A binder at this site on a type II toxin-antitoxin system VapC family toxin must cover a largely helical patch of aromatic and aliphatic side chains while accommodating the acidic and polar groups around it. The starting design is a 63-residue minibinder that approaches the patch with two helices. All structures and binding effects described here come from calculation, not experiment.

Target sequence: MLDASAVIAWLKDEPGAALVDLALEGVGRAVISTVNLAEVMSFAAQAGQQTEEIMGLLRETGLAFLPLSTTQARRIGDLRPLTASAGLSLGDRACLALGQELGAQVLTTDRVWADLELSGLMVKLLR

Starting binder sequence: MSEREERRELLRRLLELKAELRAVRAYIAENGRPDAAARRLIVAILREMFRVMRRYAWRPPSR

Predicted starting complex, target first:
Amino acid sequence: MLDASAVIAWLKDEPGAALVDLALEGVGRAVISTVNLAEVMSFAAQAGQQTEEIMGLLRETGLAFLPLSTTQARRIGDLRPLTASAGLSLGDRACLALGQELGAQVLTTDRVWADLELSGLMVKLLR
Amino acid sequence: MSEREERRELLRRLLELKAELRAVRAYIAENGRPDAAARRLIVAILREMFRVMRRYAWRPPSR
Repeated sequence: MLDASAVIAWLKDEPGAALVDLALEGVGRAVISTVNLAEVMSFAAQAGQQTEEIMGLLRETGLAFLPLSTTQARRIGDLRPLTASAGLSLGDRACLALGQELGAQVLTTDRVWADLELSGLMVKLLR
Repeated sequence: MSEREERRELLRRLLELKAELRAVRAYIAENGRPDAAARRLIVAILREMFRVMRRYAWRPPSR
């Protein structure tokens, strides 16, 4: 499962992009929360791309878009006291909440996430 | 290269990428699902779109 930073690094072909390629090709299905997808769409728009076209291409890579659920919204709330000192955004906590729900490995460029000791969460740094 | 020539190169490159994309999508539609090769081509096209837009759309002024 991917956060926005992982997708953006992958789009730019930055170090660690090969790990995202492997996740898309792997046995497990790569996923992104629609909260983090919105961040990627914002990046695409600022880069002068048509967001509808980029979203379609992302879907065609095999990346699954999972909508934010009410269960995830509650988990996002529960995560706030556990992540407050790390300065994680709402979008960051949405990614972590989905990762906890699925028991999935979370790929990110954010080193702070690797230091979190959260139940049911596995973090992999791209860099 | 002049700004006008760079814009023409940008447009040419984007049209080539869109043509490549149409071909990959036709292949996927004919086979019902993307296979690994089609997925890799989509990824390459996607990355190249961002690279081309960044290279040709943003240029700092000369001194």

Each variant is compared with the parent, the best design up to that point. Substitutions are always in the binder, and residues of the toxin are marked as target residues.

The first variant changes Ile42 to Val and Arg47 to Pro. Ile42 rests on target Leu57 and Glu60, while Arg47 lies against target Trp10, Leu11 and Asp13, hydrogen-bonds to the Trp10 backbone and pairs with target Asp21. Predicted binding is reduced, and no reliable pose emerges. Proline removes the charge and may distort the second helix.

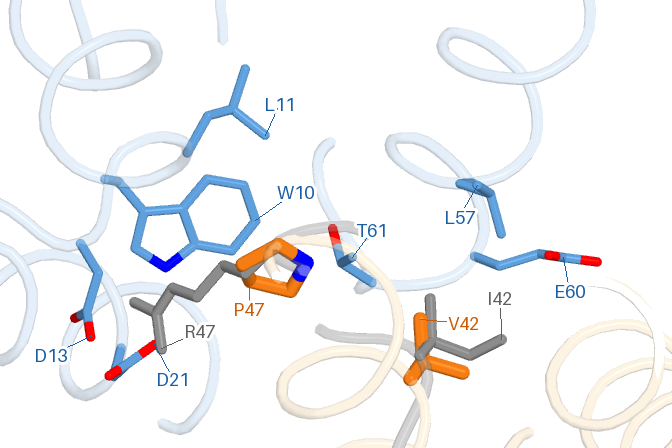
Arg47 to Pro and Ile42 to Val, overlaid on the parent's pose near target Trp10, Asp21 and Leu57, with old side chains gray, new ones orange and target residues blue. In every panel, a dashed line is a polar contact in that particular model; the text follows the consensus of the predictions, so the two can differ.

The next combines Lys18 to Asn, Arg39 to Ile, Ile42 to Ala and Arg47 to Val. Lys18 forms a salt bridge with target Glu53, and Arg39 touches target Thr61. The variant underperforms in silico and cannot be placed confidently. Losing salt bridges on both helices is a plausible cause, as is the smaller residue over target Leu57.

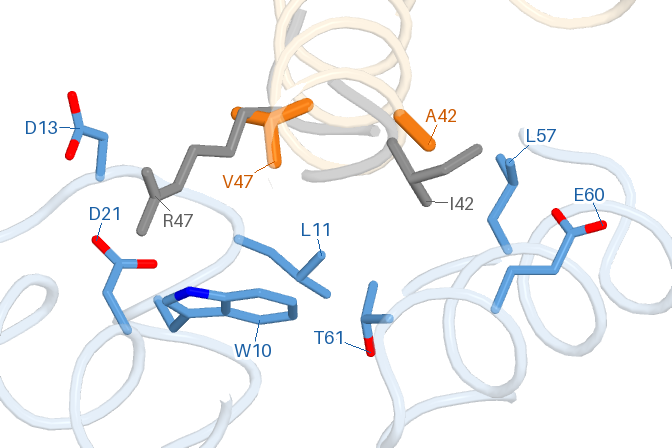
Arg47 to Val and Ile42 to Ala, overlaid on the parent's pose near target Trp10, Asp21 and Leu57.

Pro34 to Tyr, Leu46 to Val, Met49 to Glu and Met53 to Tyr come together. Pro34 grazes target Glu60, and Leu46 sits among target Trp10, Leu11, Ile54, Leu57 and Leu58. Met49 covers target Glu53 and Leu57 and makes a backbone hydrogen bond to target Gln49, while Met53 meets target Gly48. The set is disfavored by the calculation, with an uncertain pose. Valine may underfill the hydrophobic patch, and glutamate may repel target Glu53.

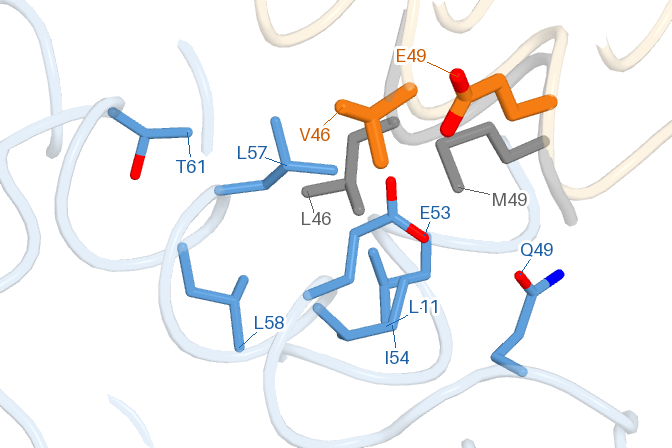
Leu46 to Val and Met49 to Glu, overlaid on the parent's pose near target Leu11, Glu53 and Leu57.

Leu14 to His alters a position without steady target contact, and Arg47 to Lys alters the partner of target Asp21. The pair is predicted to be advantageous and gives a new parent. Lys47 gives up the backbone hydrogen bond but stays on target Trp10 and bridges to both Asp13 and Asp21, which may explain the gain. His14 makes no steady contact.

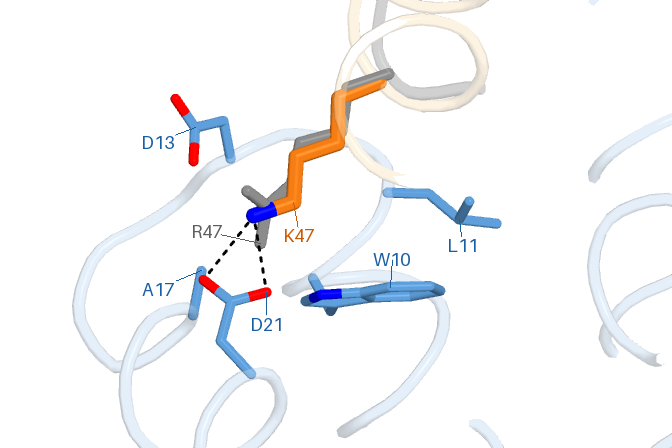
Arg47 to Lys near target Trp10, Asp13 and Asp21.

Lys18 to Arg and Arg25 to Leu replace the residues paired with target Glu53 and Glu60, respectively. Predicted binding is reduced, and the binder's placement is uncertain. Leucine cannot keep the salt bridge, which may matter in this parent.

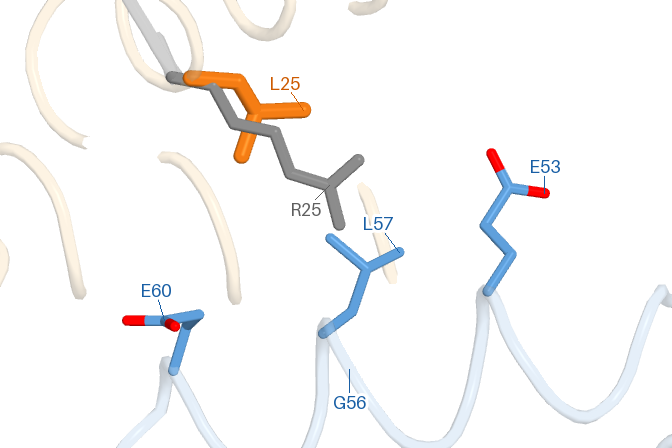
Arg25 to Leu near target Gly56, Leu57 and Glu60.

Another variant carries Lys18 to Glu, Leu21 to Asp, Lys47 to Leu and Phe50 to Asp. Both lysines pair with target acids, Leu21 leans on target Leu57, and Phe50 occupies a pocket of target Leu11, Phe43, Ala44, Ala47, Gln49 and Ile54. This is predicted to be severely damaging, with no dependable pose. The new carboxylates would face acidic or nonpolar surfaces, probably incurring repulsion and a cost for shedding water.

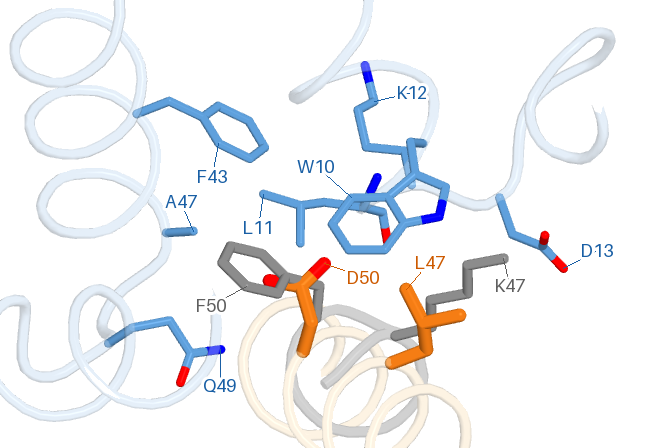
Phe50 to Asp and Lys47 to Leu, overlaid on the parent's pose near target Trp10, Asp13 and Phe43.

Arg8 to Glu, away from the interface, accompanies Lys18 to Arg, opposite target Glu53. Predicted binding is essentially unchanged, and the parent is retained. Arg18 keeps the salt bridge, suggesting that Leu25 was the liability when it accompanied Arg18 earlier.

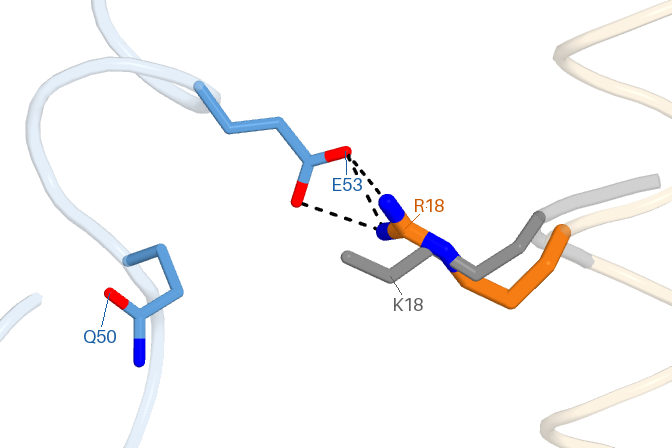
Lys18 to Arg near target Gln50 and Glu53.

Leu21 to Gly and Arg25 to Lys replace a contact with target Leu57 and a salt bridge to target Glu60. The variant outperforms in silico and becomes the parent. Gly21 hardly reaches the target, but Lys25 lies on target Gly56 and Leu57, binder Arg22 pairs with target Glu53, and binder Ile28 meets target Glu60. Removing bulk may let the first helix settle differently.

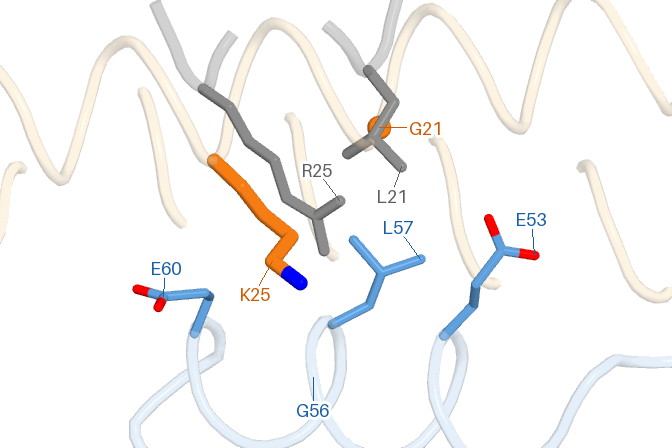
Arg25 to Lys and Leu21 to Gly near target Gly56, Leu57 and Glu60.

Ile28 to His and Met53 to His exchange the residues resting on target Glu60 and Gly48. The calculation strongly disfavors them and finds no convincing pose. A rigid, polar ring may fit poorly at either site, but their effects cannot be separated.

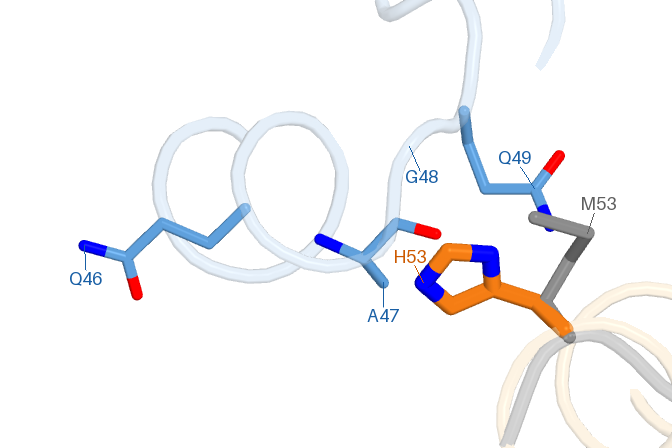
Met53 to His near target Ala47, Gly48 and Gln49.

Ile28 to Lys, Val43 to Ile, Leu46 to Gly and Phe50 to Leu are tested together. Ile28 touches target Glu60, Val43 touches target Trp10 and Thr61, and the other two cover the hydrophobic center. Predicted binding is greatly reduced, and the pose is unresolved. Glycine and the smaller leucine probably leave cavities there.

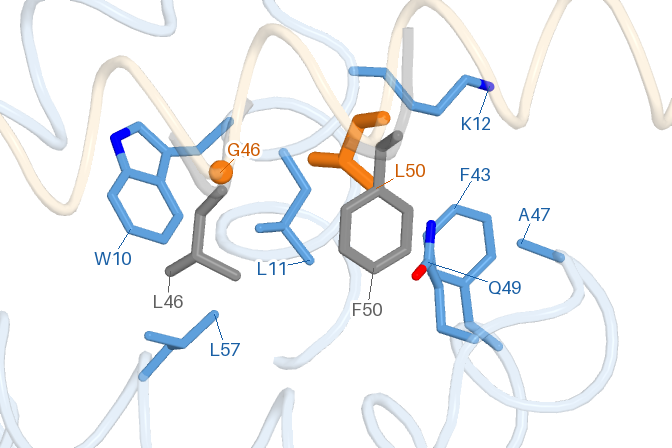
Phe50 to Leu and Leu46 to Gly, overlaid on the parent's pose near target Leu11, Phe43 and Leu57.

Lys18 to Tyr and Leu46 to Ser replace the partner of target Glu53 and the side chain against target Leu11, Ile54, Leu57 and Leu58. They are expected to hurt considerably, and no trustworthy complex results. Tyrosine lacks the positive charge, and serine is probably too small and polar for its surroundings.

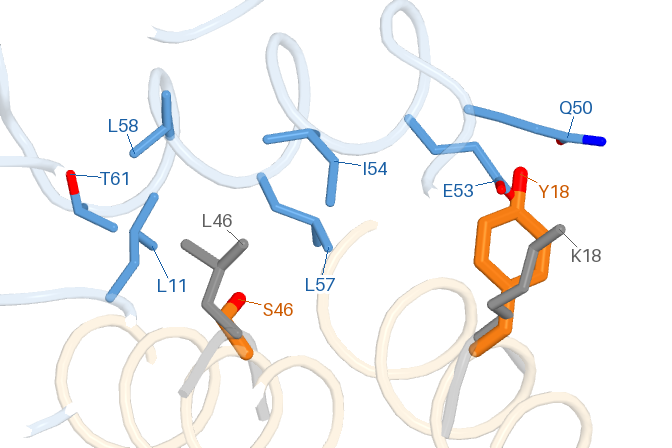
Leu46 to Ser and Lys18 to Tyr, overlaid on the parent's pose near target Glu53, Ile54 and Leu57.

Lys25 to Leu changes the residue on target Gly56 and Leu57, while Pro34 to Ala changes a loop residue now without steady contact. Predicted binding is improved, and both are carried forward. Leu25 spans target Gly56, Leu57 and Glu60, while Ala34 only brushes Glu60. Leu25 appeared earlier in a disfavored variant, so its value may depend on context: it now has Gly21 nearby and displaces no salt bridge.

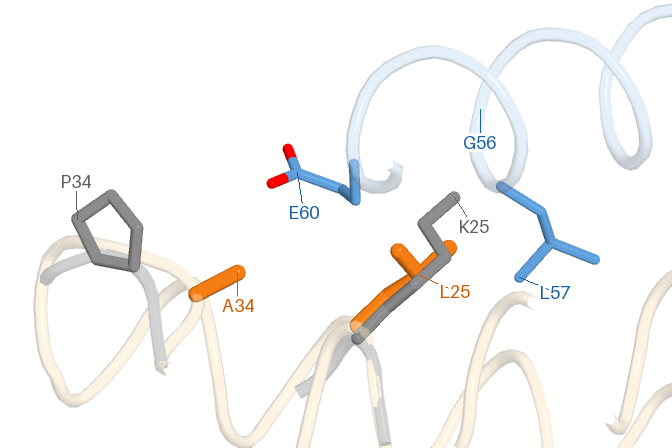
Lys25 to Leu and Pro34 to Ala near target Gly56, Leu57 and Glu60.

Lys18 to Arg, at the salt bridge with target Glu53, is next paired with Ile28 to Val, over target Glu60. The pair is favored by the calculation and enters the parent. Both contacts persist, and binder Ile42 regains contact with target Glu60, while Met49 leaves target Leu57. These small shifts do not clearly explain the gain.

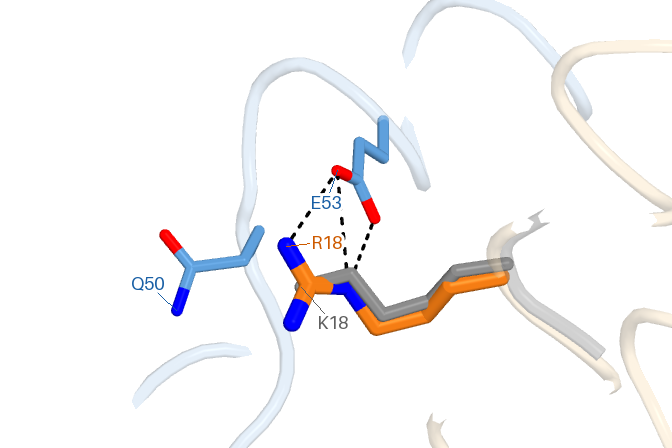
Lys18 to Arg near target Gln50 and Glu53.

Arg18 to Lys, facing target Glu53, comes with Met49 to Gln, where methionine contacts target Ile54 and hydrogen-bonds through its backbone to target Gln49. The variant underperforms badly in silico. Both new side chains only skim the target, and the salt bridge and hydrogen bond disappear. Because Lys18 served in earlier parents, the polar glutamine is the likelier cause.

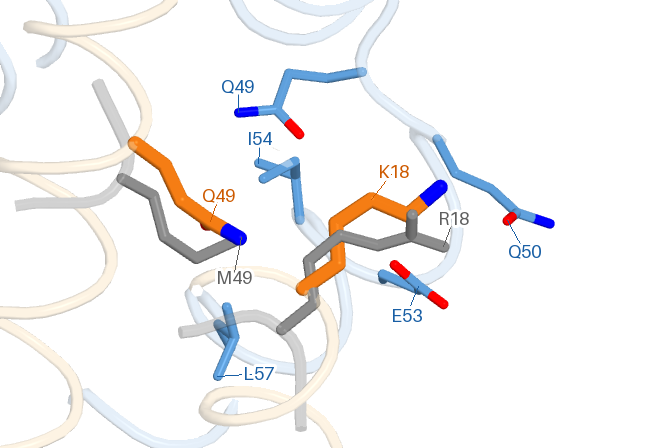
Met49 to Gln and Arg18 to Lys near target Gln49, Glu53 and Ile54.

Arg8 to Glu, Glu30 to Arg, Asn31 to Gln and Arg33 to His all involve residues lacking steady target contact. Together they are expected to help, and all are kept. None gains a steady contact, and binder Val43 loses target Thr61, so the contacts do not account for the result.

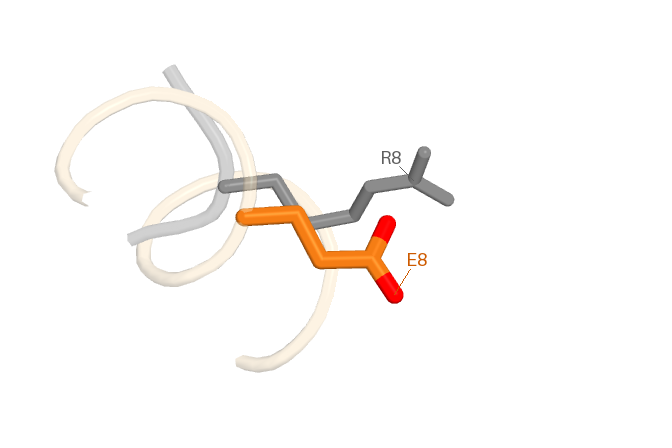
Arg8 to Glu, with no target residue close enough to draw.

Ala37 to Gly and Arg55 to Gln affect second-helix residues that also make no steady contact. They are predicted to be tolerated, without clear benefit, and the parent stands. Both positions remain off the interface.

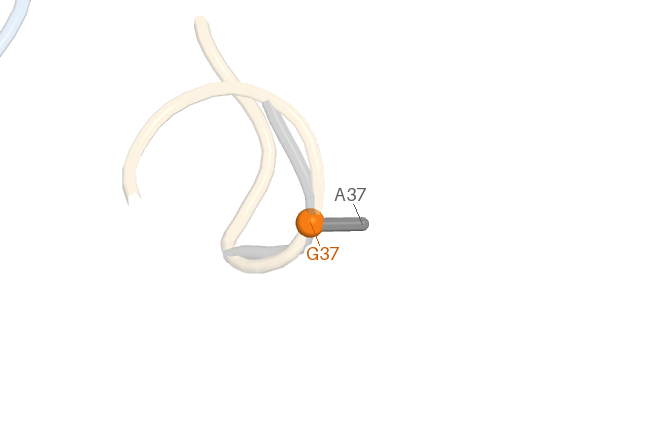
Ala37 to Gly, with no target residue close enough to draw.

Ala34 to Glu, Arg39 to His, Ile45 to His and Arg54 to Leu alter the periphery. Arg39 rests on target Thr61, and the others graze target Glu60, Leu57 and Lys12, respectively. Predicted binding is sharply reduced. Yet His39 touches target Leu24, Glu25 and Thr61 and hydrogen-bonds to the Thr61 backbone, and Leu54 reaches target Phe43. Binder Leu25 loses target Gly56, and the added negative charge near an acidic surface may contribute, but the contacts offer no clear explanation.

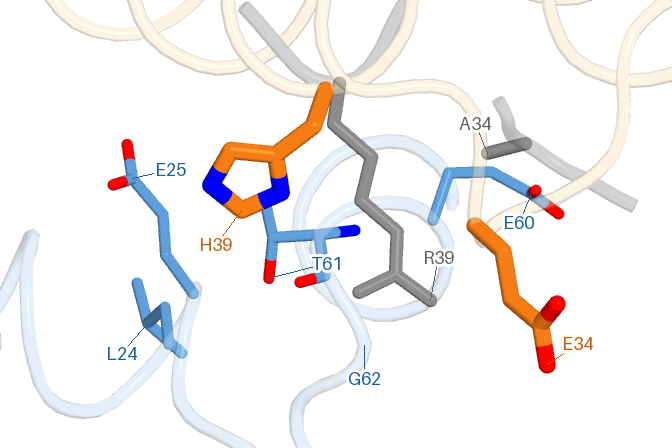
Arg39 to His and Ala34 to Glu near target Leu24, Glu25, Glu60 and Thr61.

Leu25 to Ile, Val28 to His, Arg39 to Glu and Phe50 to Thr change the contacts along target Gly56, Leu57, Glu60 and Thr61, and the ring beside target Phe43. The combination is predicted to be highly damaging and yields no credible pose. Threonine probably leaves the pocket largely empty, and Glu39 may be repelled by nearby acids.

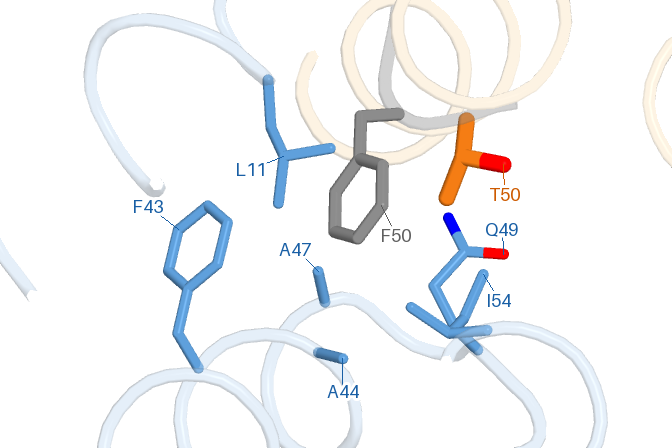
Phe50 to Thr, overlaid on the parent's pose near target Leu11, Phe43 and Ile54.

His14 to Ser, Leu46 to Met, Lys47 to Phe and Met49 to Leu are applied together. His14 now hydrogen-bonds to target Gln49, as does the Met49 backbone, Leu46 covers the hydrophobic patch, and Lys47 bridges target Asp13 and Asp21. The calculation strongly disfavors the variant and leaves its pose in doubt. Phenylalanine cannot form those salt bridges, though the other substitutions may also contribute.

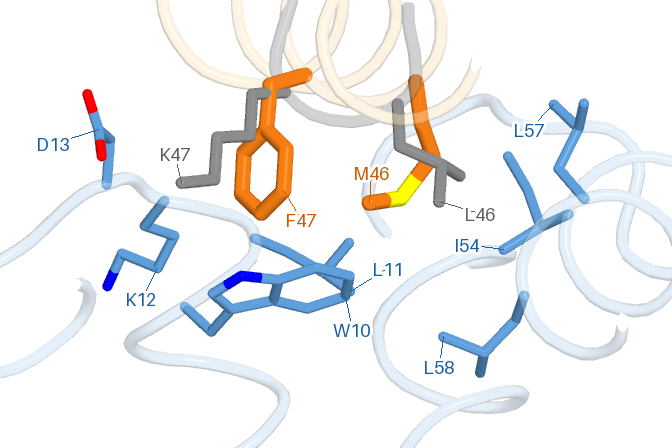
Leu46 to Met and Lys47 to Phe, overlaid on the parent's pose near target Trp10, Asp13 and Leu57.

The best design is therefore the parent that acquired Glu8, Arg30, Gln31 and His33, and it also carries His14, Arg18, Gly21, Leu25, Val28, Ala34 and Lys47. Its modelled interface is confident, and predicted binding is greatly improved over the start.

Final binder sequence: MSEREEREELLRRHLELRAEGRAVLAYVARQGHADAAARRLIVAILKEMFRVMRRYAWRPPSR

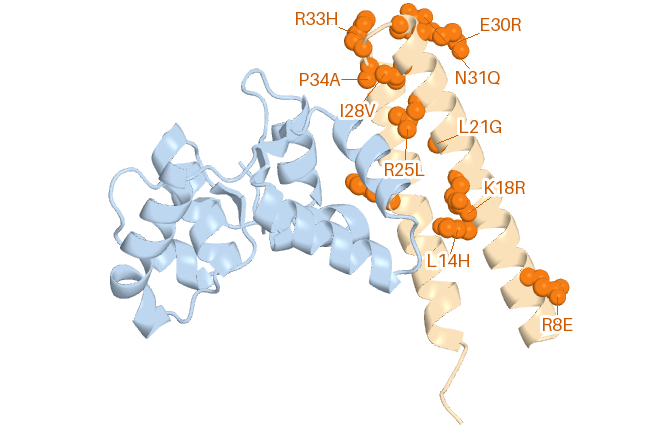
The final complex, with the target pale blue, the binder pale orange and side chains that differ from the start as orange spheres.

The predictions favor a hydrophobic center, with binder Leu46 against target Trp10, Leu11, Ile54, Leu57 and Leu58, and Phe50 in the pocket beside target Phe43. Ile42, Val43, Met49 and Met53 surround it, and His14 hydrogen-bonds to target Gln49. Positive charges suit the rim: Lys47 toward target Asp13 and Asp21, and arginine or lysine at binder position 18 toward target Glu53. With Gly21 in place, aliphatic Leu25 and Val28 suit the surface from target Gly56 to Glu60. The calculations argue against shrinking the central residues or making them polar, replacing Met49, removing the charges at 18 and 47, and placing acids opposite acids. Every variant combines substitutions, so these preferences for individual positions remain inferences.